Engineer: What surface does the binder cover on this target, a biotin-requiring enzyme from Strongyloidea, or possibly one domain of it?

Analyst: The modelled site combines the largely polar N-terminal stretch with strands and loops near the C-terminus. All structures and binding outcomes here are predictions, with no affinity measurements behind them.

Engineer: The target sequence is: MQRPKEQKTDRKQHGAPMKGLIRDVKVKPGDQVKYSQTLFTVSAMKMEIGVKSKTAGTVKAVLFPAGTFVEAGDLVVLIDPR

The starting antibody Fv, numbered sequentially along each chain, is: VH: QVQLQQSGAELVKPGASVKLSCTPSGFSITSRYIQWVKQRPEQGLEWIGRIDPSKGDIKYDPKFQGKATITADTSSNTAYLQLSSLTSEDTAVYYCASGSPDKGLKSYFSYWGQGTTVTVSS VL: DIEMTQSPSSLGVSVGEKVTMSCKSSQNLRIPGSQIYLLAWYQQKPGQSPKLLIYWAVLNYSGVPDRFTGTGSGTDFTLTISSVKAEDLAVYYCQQLYKTPPTFGAGTKLELK

Here is the predicted structure of the unmutated complex.
Amino acid sequence: MQRPKEQKTDRKQHGAPMKGLIRDVKVKPGDQVKYSQTLFTVSAMKMEIGVKSKTAGTVKAVLFPAGTFVEAGDLVVLIDPR
Amino acid sequence: QVQLQQSGAELVKPGASVKLSCTPSGFSITSRYIQWVKQRPEQGLEWIGRIDPSKGDIKYDPKFQGKATITADTSSNTAYLQLSSLTSEDTAVYYCASGSPDKGLKSYFSYWGQGTTVTVSS
Amino acid sequence: DIEMTQSPSSLGVSVGEKVTMSCKSSQNLRIPGSQIYLLAWYQQKPGQSPKLLIYWAVLNYSGVPDRFTGTGSGTDFTLTISSVKAEDLAVYYCQQLYKTPPTFGAGTKLELK
């Protein structure tokens, strides 16, 4: 199964920055988020990196739960800026 | 600039066969699936089948087994749909479609040809 | 086969209106272990071939305006046009890609009042 990948030029799409484990997902569909608000975290090699929203808006989708192993670029959270 | 160029309209008699072509520009057919879809007048879309030209792997909707034969010629970068034993039920527009090779869309219907009208009349 | 049921079959609108249309599948379209749904939406204008609008239920394909929004989960999916333009008058089809054969709905025709 091929997974959706983040399109870096689309501010609505938020993917994993690296290969690792989704440690925490801090949002759910319907939540309001602000620019730069942390949406989820990915851990690898004892590091944890937070992925921040590129836009204010409403969480449209969360594609994977915490505990999911991801590859770099895997799409995880989609924001509707409206 | 991706385009799927399909062969021209066909007017054929019942019982005959017809072979339709689909030639992409801007990509090799070996990089993705080529899909075939039927649309009867005033009706919806029906998937006929698809081919993976890199492997020669073909799948059909069971409703079209025995009616449709899907092939590809990688040297001419062209996929084909042959329809046999034509009846008035085969009068339709036939589309080819293909996916994008990246972003997990290889098996999707990202690009569509312009369609080929087949008219079966006595 | 997975049956795809679209409603309404046609819908009359004025330019500038918000419209929604429904697509229901006979089986869940979710990829296990995810919230990815293998559902696409297509637009077909009179005399033209279909064009991909939405894939994975929620993602706009390249070049598709933001006024088009796909939502839904499980078996229930919605296409929304936030402010209809005259150029949006078309038949809209949903399609599942979860199982072979990848079946289409019967379509929703969007017309001017």

What does heavy-chain Gly104Arg with light-chain Leu59Ile do?

Analyst: Predicted affinity falls. Neither the start nor this variant has a reliable binding pose, so contacts cannot explain why. The start remains the working design.

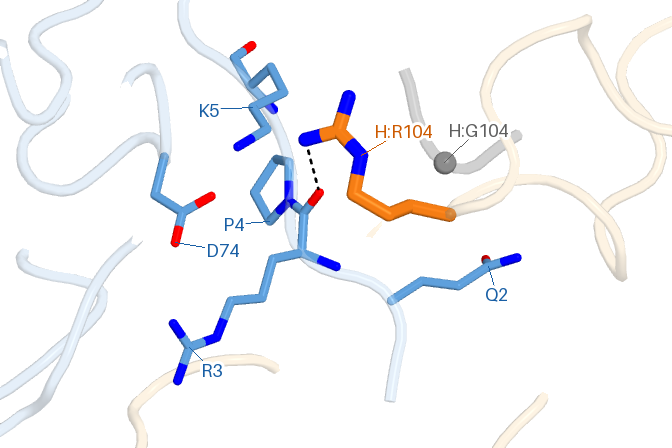
Heavy-chain Gly104Arg near target Gln2, Arg3, Pro4, Lys5 and Asp74, with the old side chain gray, the new one orange and target residues blue. These views use one predicted model apiece and draw its polar contacts as dashes; only those that persist from model to model count as bonds in the text.

Engineer: And light-chain Leu59Glu?

Analyst: It is predicted to destabilize the complex and is dropped. It puts a negative charge in place of a hydrophobic CDR-L2 side chain, but the pose is still too uncertain to assign a cause.

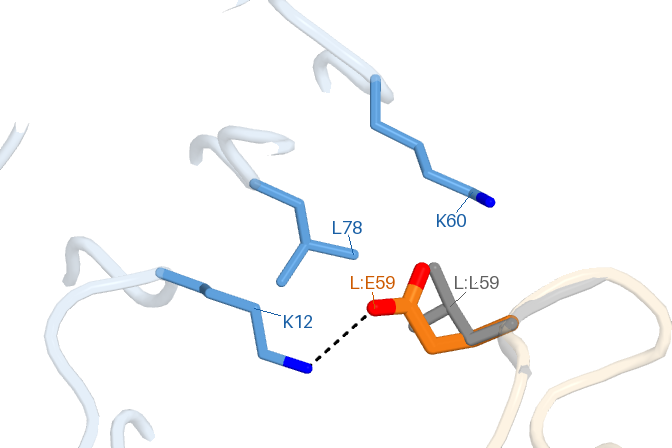
Light-chain Leu59Glu with target Lys12, Lys60 and Leu78, the old binder laid onto the new pose.

Engineer: What about heavy-chain Lys106Gln with light-chain Ile31Tyr?

Analyst: Predicted affinity falls, so neither is kept. CDR-H3 loses a charge and CDR-L1 gains an aromatic ring, with no dependable pose to separate their effects.

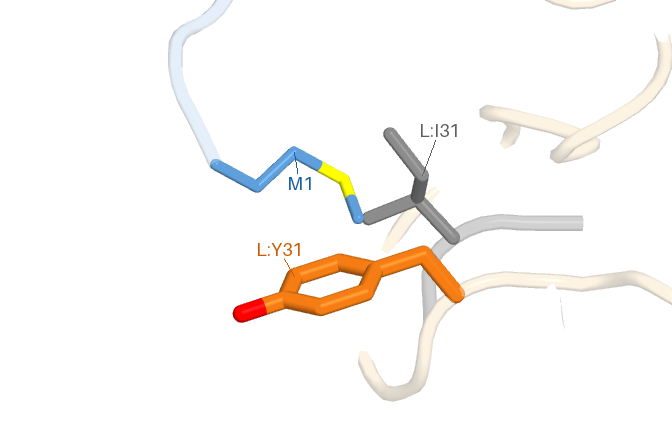
Light-chain Ile31Tyr beside target Met1.

Engineer: How does heavy-chain Ser107Leu fare?

Analyst: Predicted affinity rises, and this becomes the working design. A credible pose now appears, with the CDR-H3 leucine brushing target Gln2. Its larger nonpolar side chain may help seat the loop, though so light a contact is only a partial explanation.

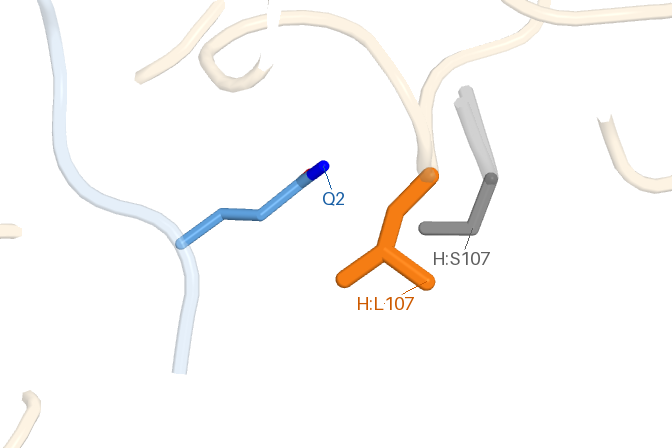
Heavy-chain Ser107Leu beside target Gln2.

Engineer: What happens with heavy-chain Asp102Trp/Gly104Ala?

Analyst: Predicted affinity falls sharply, and the pair is rejected. In the working design, heavy-chain Asp102 has no consistent target contact and Gly104 grazes target Gln2, Arg3 and Lys5. The variant has no reliable pose. Added bulk or lost glycine flexibility could disturb CDR-H3, but neither mutation is isolated.

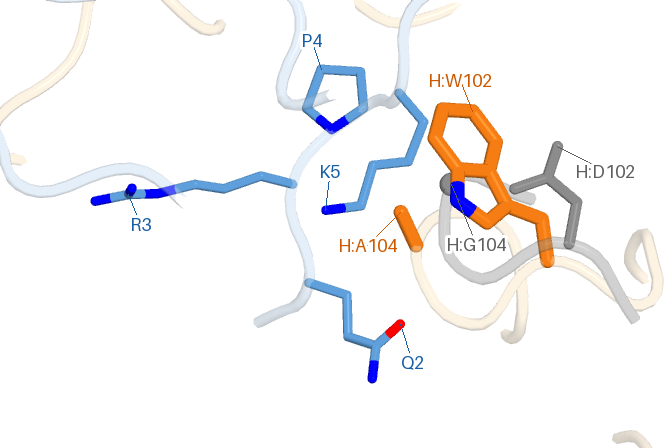
Heavy-chain Asp102Trp/Gly104Ala near target Gln2, Arg3, Pro4 and Lys5.

Engineer: And light-chain Val58Ile?

Analyst: It is predicted to stabilize the complex and is carried forward. Like valine, this CDR-L2 isoleucine makes a backbone hydrogen bond to target Lys60 and rests against Lys60 and Leu78. Elsewhere, light-chain Ile36 gains contact with target Leu63, while light-chain Tyr55 loses a hydrogen bond to target Gln7. The extra carbon may improve the fit against this hydrophobic patch.

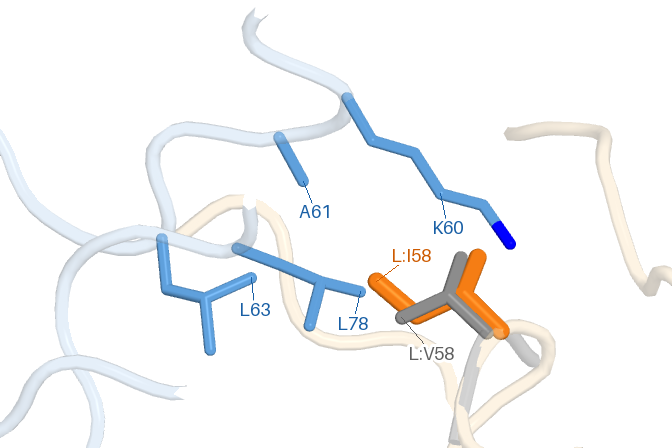
Light-chain Val58Ile with target Lys60, Ala61, Leu63 and Leu78.

Engineer: What does heavy-chain Asp102Glu do?

Analyst: Predicted affinity is essentially unchanged, so aspartate stays. The mutation keeps the charge, and neither side chain touches the target consistently.

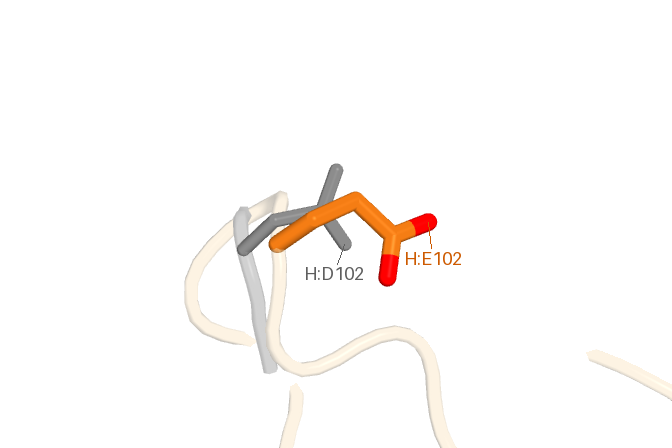
Heavy-chain Asp102Glu, with no target residue close enough to draw.

Engineer: How about heavy-chain Lys106Tyr?

Analyst: It is predicted to destabilize the complex severely and is discarded. The lysine lies against target Gln2 and hydrogen-bonds to it through the backbone. With tyrosine the pose becomes unreliable, perhaps because a rigid ring cannot replace a flexible, charged chain.

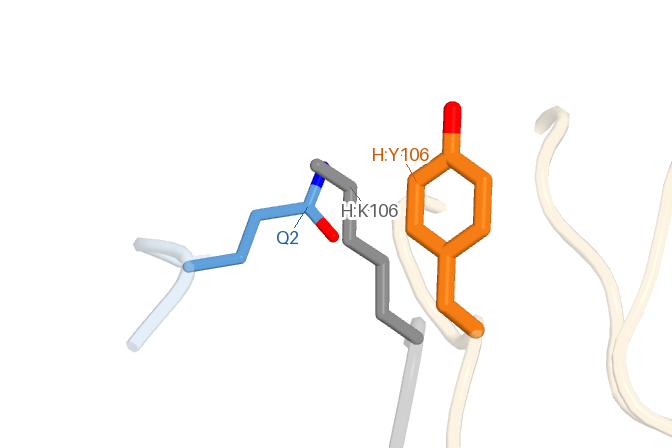
Heavy-chain Lys106Tyr beside target Gln2.

Engineer: And heavy-chain Lys106Pro with light-chain Leu59Ile?

Analyst: Predicted affinity falls steeply, and both are left behind. Heavy-chain Lys106 engages target Gln2, and light-chain Leu59 nestles against target Leu75 and Leu78, but the variant has no trustworthy pose. Proline restricts the backbone and isoleucine branches closer to it than leucine does, so either could be responsible.

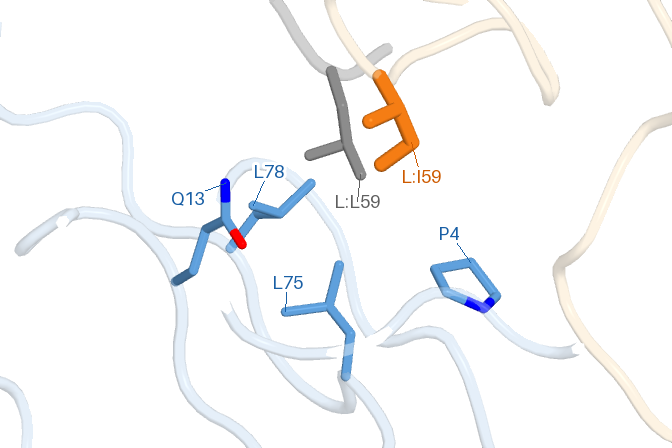
Light-chain Leu59Ile with target Pro4, Gln13, Leu75 and Leu78.

Engineer: What comes of light-chain Tyr55Ile?

Analyst: Predicted affinity holds about level, and the working design stands. This framework tyrosine only skims target Gln7, and isoleucine makes no lasting contact. Light-chain Leu59 trades target Leu75 for Gln13, light-chain Trp56 loses contact with target Arg3, and heavy-chain Lys106 stops resting on target Gln2. The interface seems to absorb these shifts.

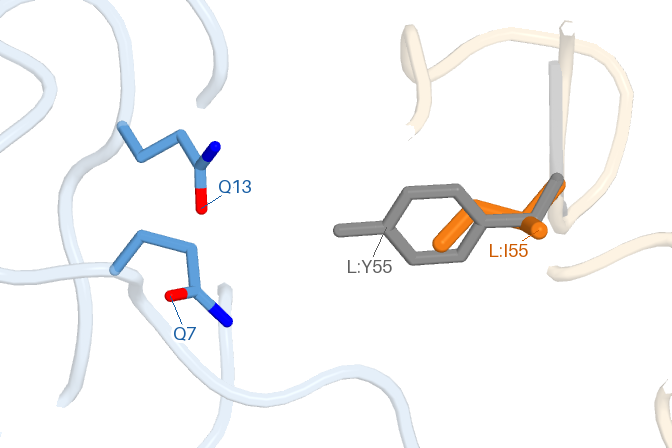
Light-chain Tyr55Ile near target Gln7 and Gln13.

Engineer: And light-chain Gly33Leu?

Analyst: There is little change in predicted affinity, so glycine stays. Both residues make only glancing contact from CDR-L1 with target Phe64 and Pro65, suggesting that the added side chain finds little to bury itself against.

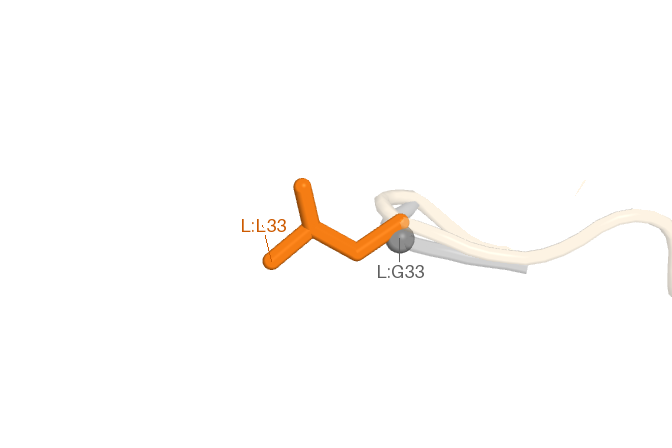
Light-chain Gly33Leu, with no target residue close enough to draw.

Engineer: What does light-chain Ile58Asn do?

Analyst: Predicted affinity falls a long way, and isoleucine is retained. Its backbone bond to target Lys60 and its packing against Lys60 and Leu78 give way to an uncertain pose. Asparagine is similar in size but polar, so the position probably needs the hydrophobic surface that valine and isoleucine supply.

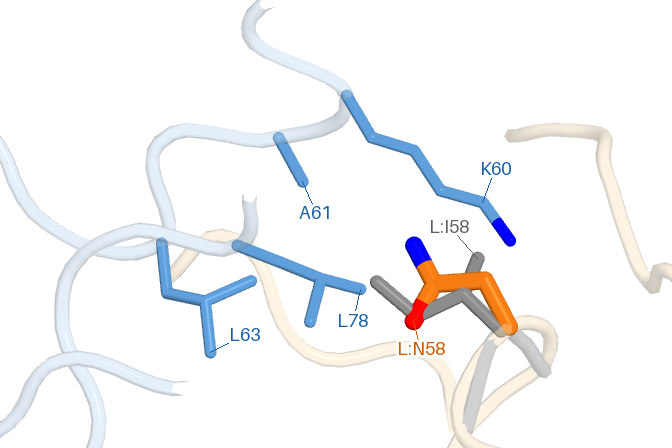
Light-chain Ile58Asn with target Lys60, Ala61, Leu63 and Leu78, the variant laid onto the earlier design's pose.

Engineer: How does heavy-chain Lys106Leu fare?

Analyst: It is predicted to destabilize the complex greatly and is not kept. The lysine's contacts with target Gln2 are lost along with any dependable pose. Every replacement tried here removes the positive charge and the long unbranched chain, so either feature may matter.

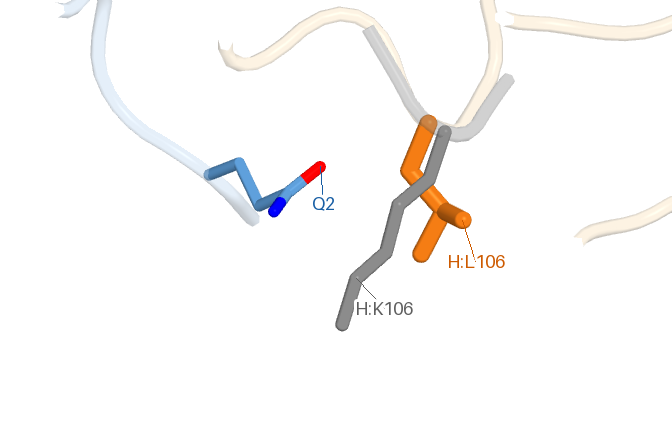
Heavy-chain Lys106Leu beside target Gln2.

Engineer: What about heavy-chain Lys106Tyr with light-chain Trp56Met?

Analyst: Predicted affinity falls heavily, and the pair is dropped. Heavy-chain Lys106 meets target Gln2, while the CDR-L2 tryptophan spreads across target Gln2, Arg3 and Pro4. The variant has no settled pose. Methionine lacks that broad ring, but the tyrosine mutation causes a large predicted loss alone, so methionine's own effect is unknown.

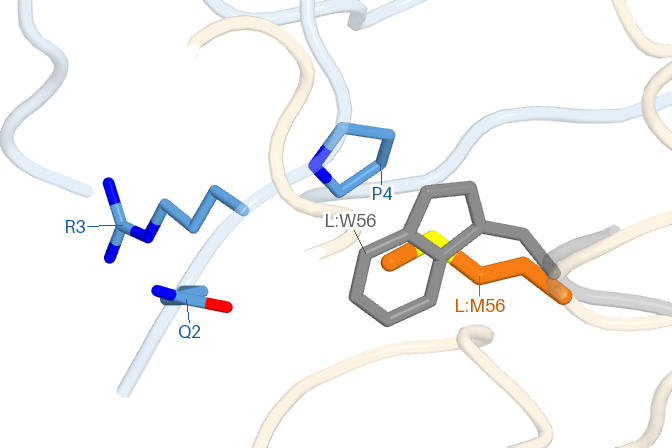
Light-chain Trp56Met with target Gln2, Arg3 and Pro4.

Engineer: And heavy-chain Lys103Arg with light-chain Leu38Val?

Analyst: Together they are predicted to stabilize the complex, and both join the working design. In CDR-H3, arginine lies against target Gln7, which lysine only brushes, although heavy-chain Lys106 loses its packing against target Gln2. Light-chain position 38, in CDR-L1, has no regular target contact either way. Arginine's broad guanidinium group may help, but so might an indirect effect of valine.

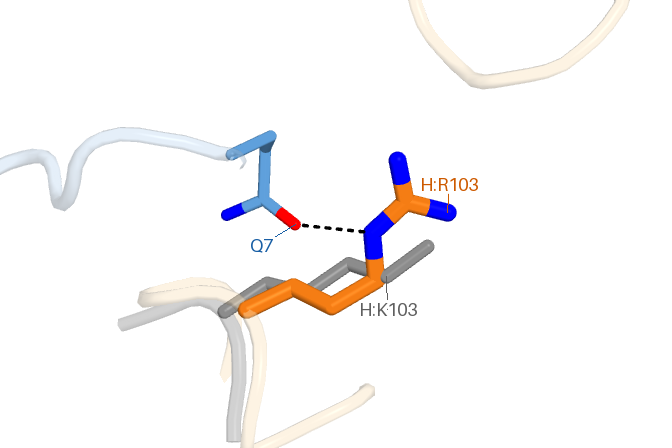
Heavy-chain Lys103Arg beside target Gln7.

Engineer: What does heavy-chain Gly99Ser do?

Analyst: Predicted affinity rises, and serine is adopted. Neither residue contacts the target consistently, yet the rest of CDR-H3 shifts. Heavy-chain Arg103 moves from target Gln7 to Lys5, despite their like charges. Heavy-chain Lys106 regains its packing against target Gln2 but loses the backbone hydrogen bond. Serine may restrain the loop's base, though these mixed changes do not clearly explain the gain.

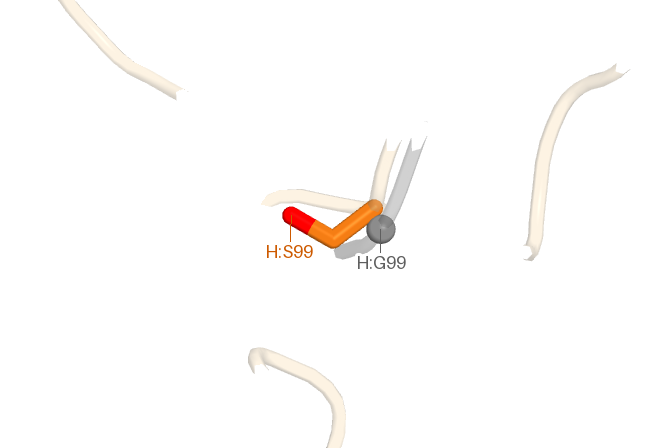
Heavy-chain Gly99Ser, with no target residue close enough to draw.

Engineer: And heavy-chain Tyr33Leu?

Analyst: Predicted affinity barely moves, so tyrosine stays. This CDR-H1 position makes no sustained target contact with either side chain.

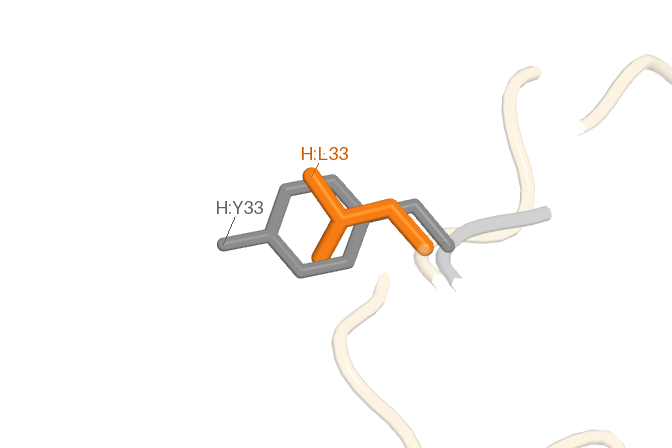
Heavy-chain Tyr33Leu, with no target residue close enough to draw.

Engineer: How about light-chain Leu59Tyr?

Analyst: It is predicted to destabilize the complex badly, and leucine stays. Leucine fits against target Leu75 and Leu78, whereas tyrosine leaves no reliable pose. Given the predicted loss with glutamate too, this spot seems to prefer a medium-sized aliphatic side chain.

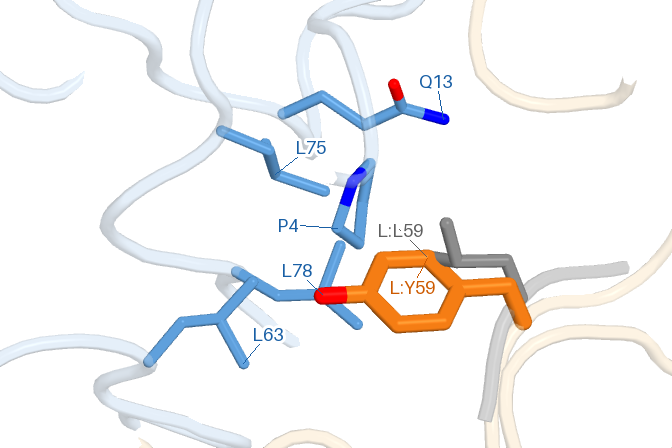
Light-chain Leu59Tyr with target Pro4, Gln13, Leu63, Leu75 and Leu78.

Engineer: Which design comes out best overall?

Analyst: The one with heavy-chain Gly99Ser/Lys103Arg/Ser107Leu and light-chain Leu38Val/Val58Ile. Its predicted affinity is far above the start's, and its interface is modelled with confidence.

Its sequence is: VH: QVQLQQSGAELVKPGASVKLSCTPSGFSITSRYIQWVKQRPEQGLEWIGRIDPSKGDIKYDPKFQGKATITADTSSNTAYLQLSSLTSEDTAVYYCASSSPDRGLKLYFSYWGQGTTVTVSS VL: DIEMTQSPSSLGVSVGEKVTMSCKSSQNLRIPGSQIYVLAWYQQKPGQSPKLLIYWAILNYSGVPDRFTGTGSGTDFTLTISSVKAEDLAVYYCQQLYKTPPTFGAGTKLELK

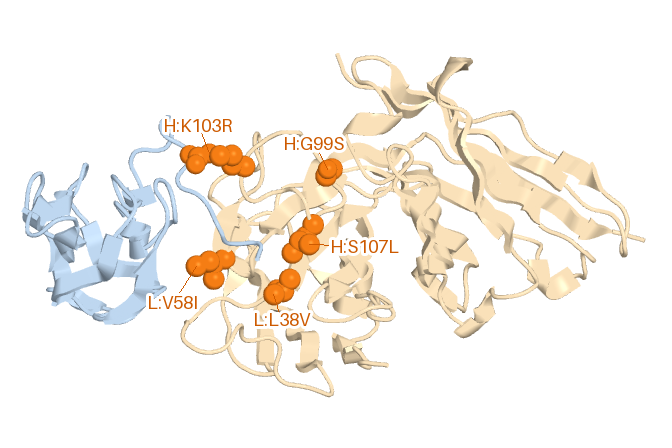
The whole final complex, with the target pale blue, the binder pale orange and side chains that differ from the start as orange spheres.

Engineer: So what does this target want from a binder?

Analyst: The predictions favor aliphatic side chains on its hydrophobic patch: light-chain Ile58 against target Leu78, with a backbone bond to target Lys60, and light-chain Leu59 against target Leu75 and Leu78. In CDR-L1, Ser34, Gln35 and Ile36 cover target Leu63 and Phe64, with a backbone-to-backbone bond from Gln35 to Leu63, though no variant tests these positions.

Along the target's N-terminal stretch, light-chain Ile31 meets Met1, the ring of light-chain Trp56 covers Gln2 through Pro4, and light-chain Tyr55 hydrogen-bonds to Gln7, although that tyrosine appears replaceable. In CDR-H3, the predictions favor the long, charged Lys106 and nonpolar Leu107 against target Gln2, supported by Ser99. Heavy-chain Arg103 lies against target Lys5, but its predicted benefit is seen only together with light-chain Val38.

They argue against asparagine at light-chain 58, glutamate or tyrosine at light-chain 59, replacing heavy-chain Lys106, and enlarging heavy-chain 102 and 104 together.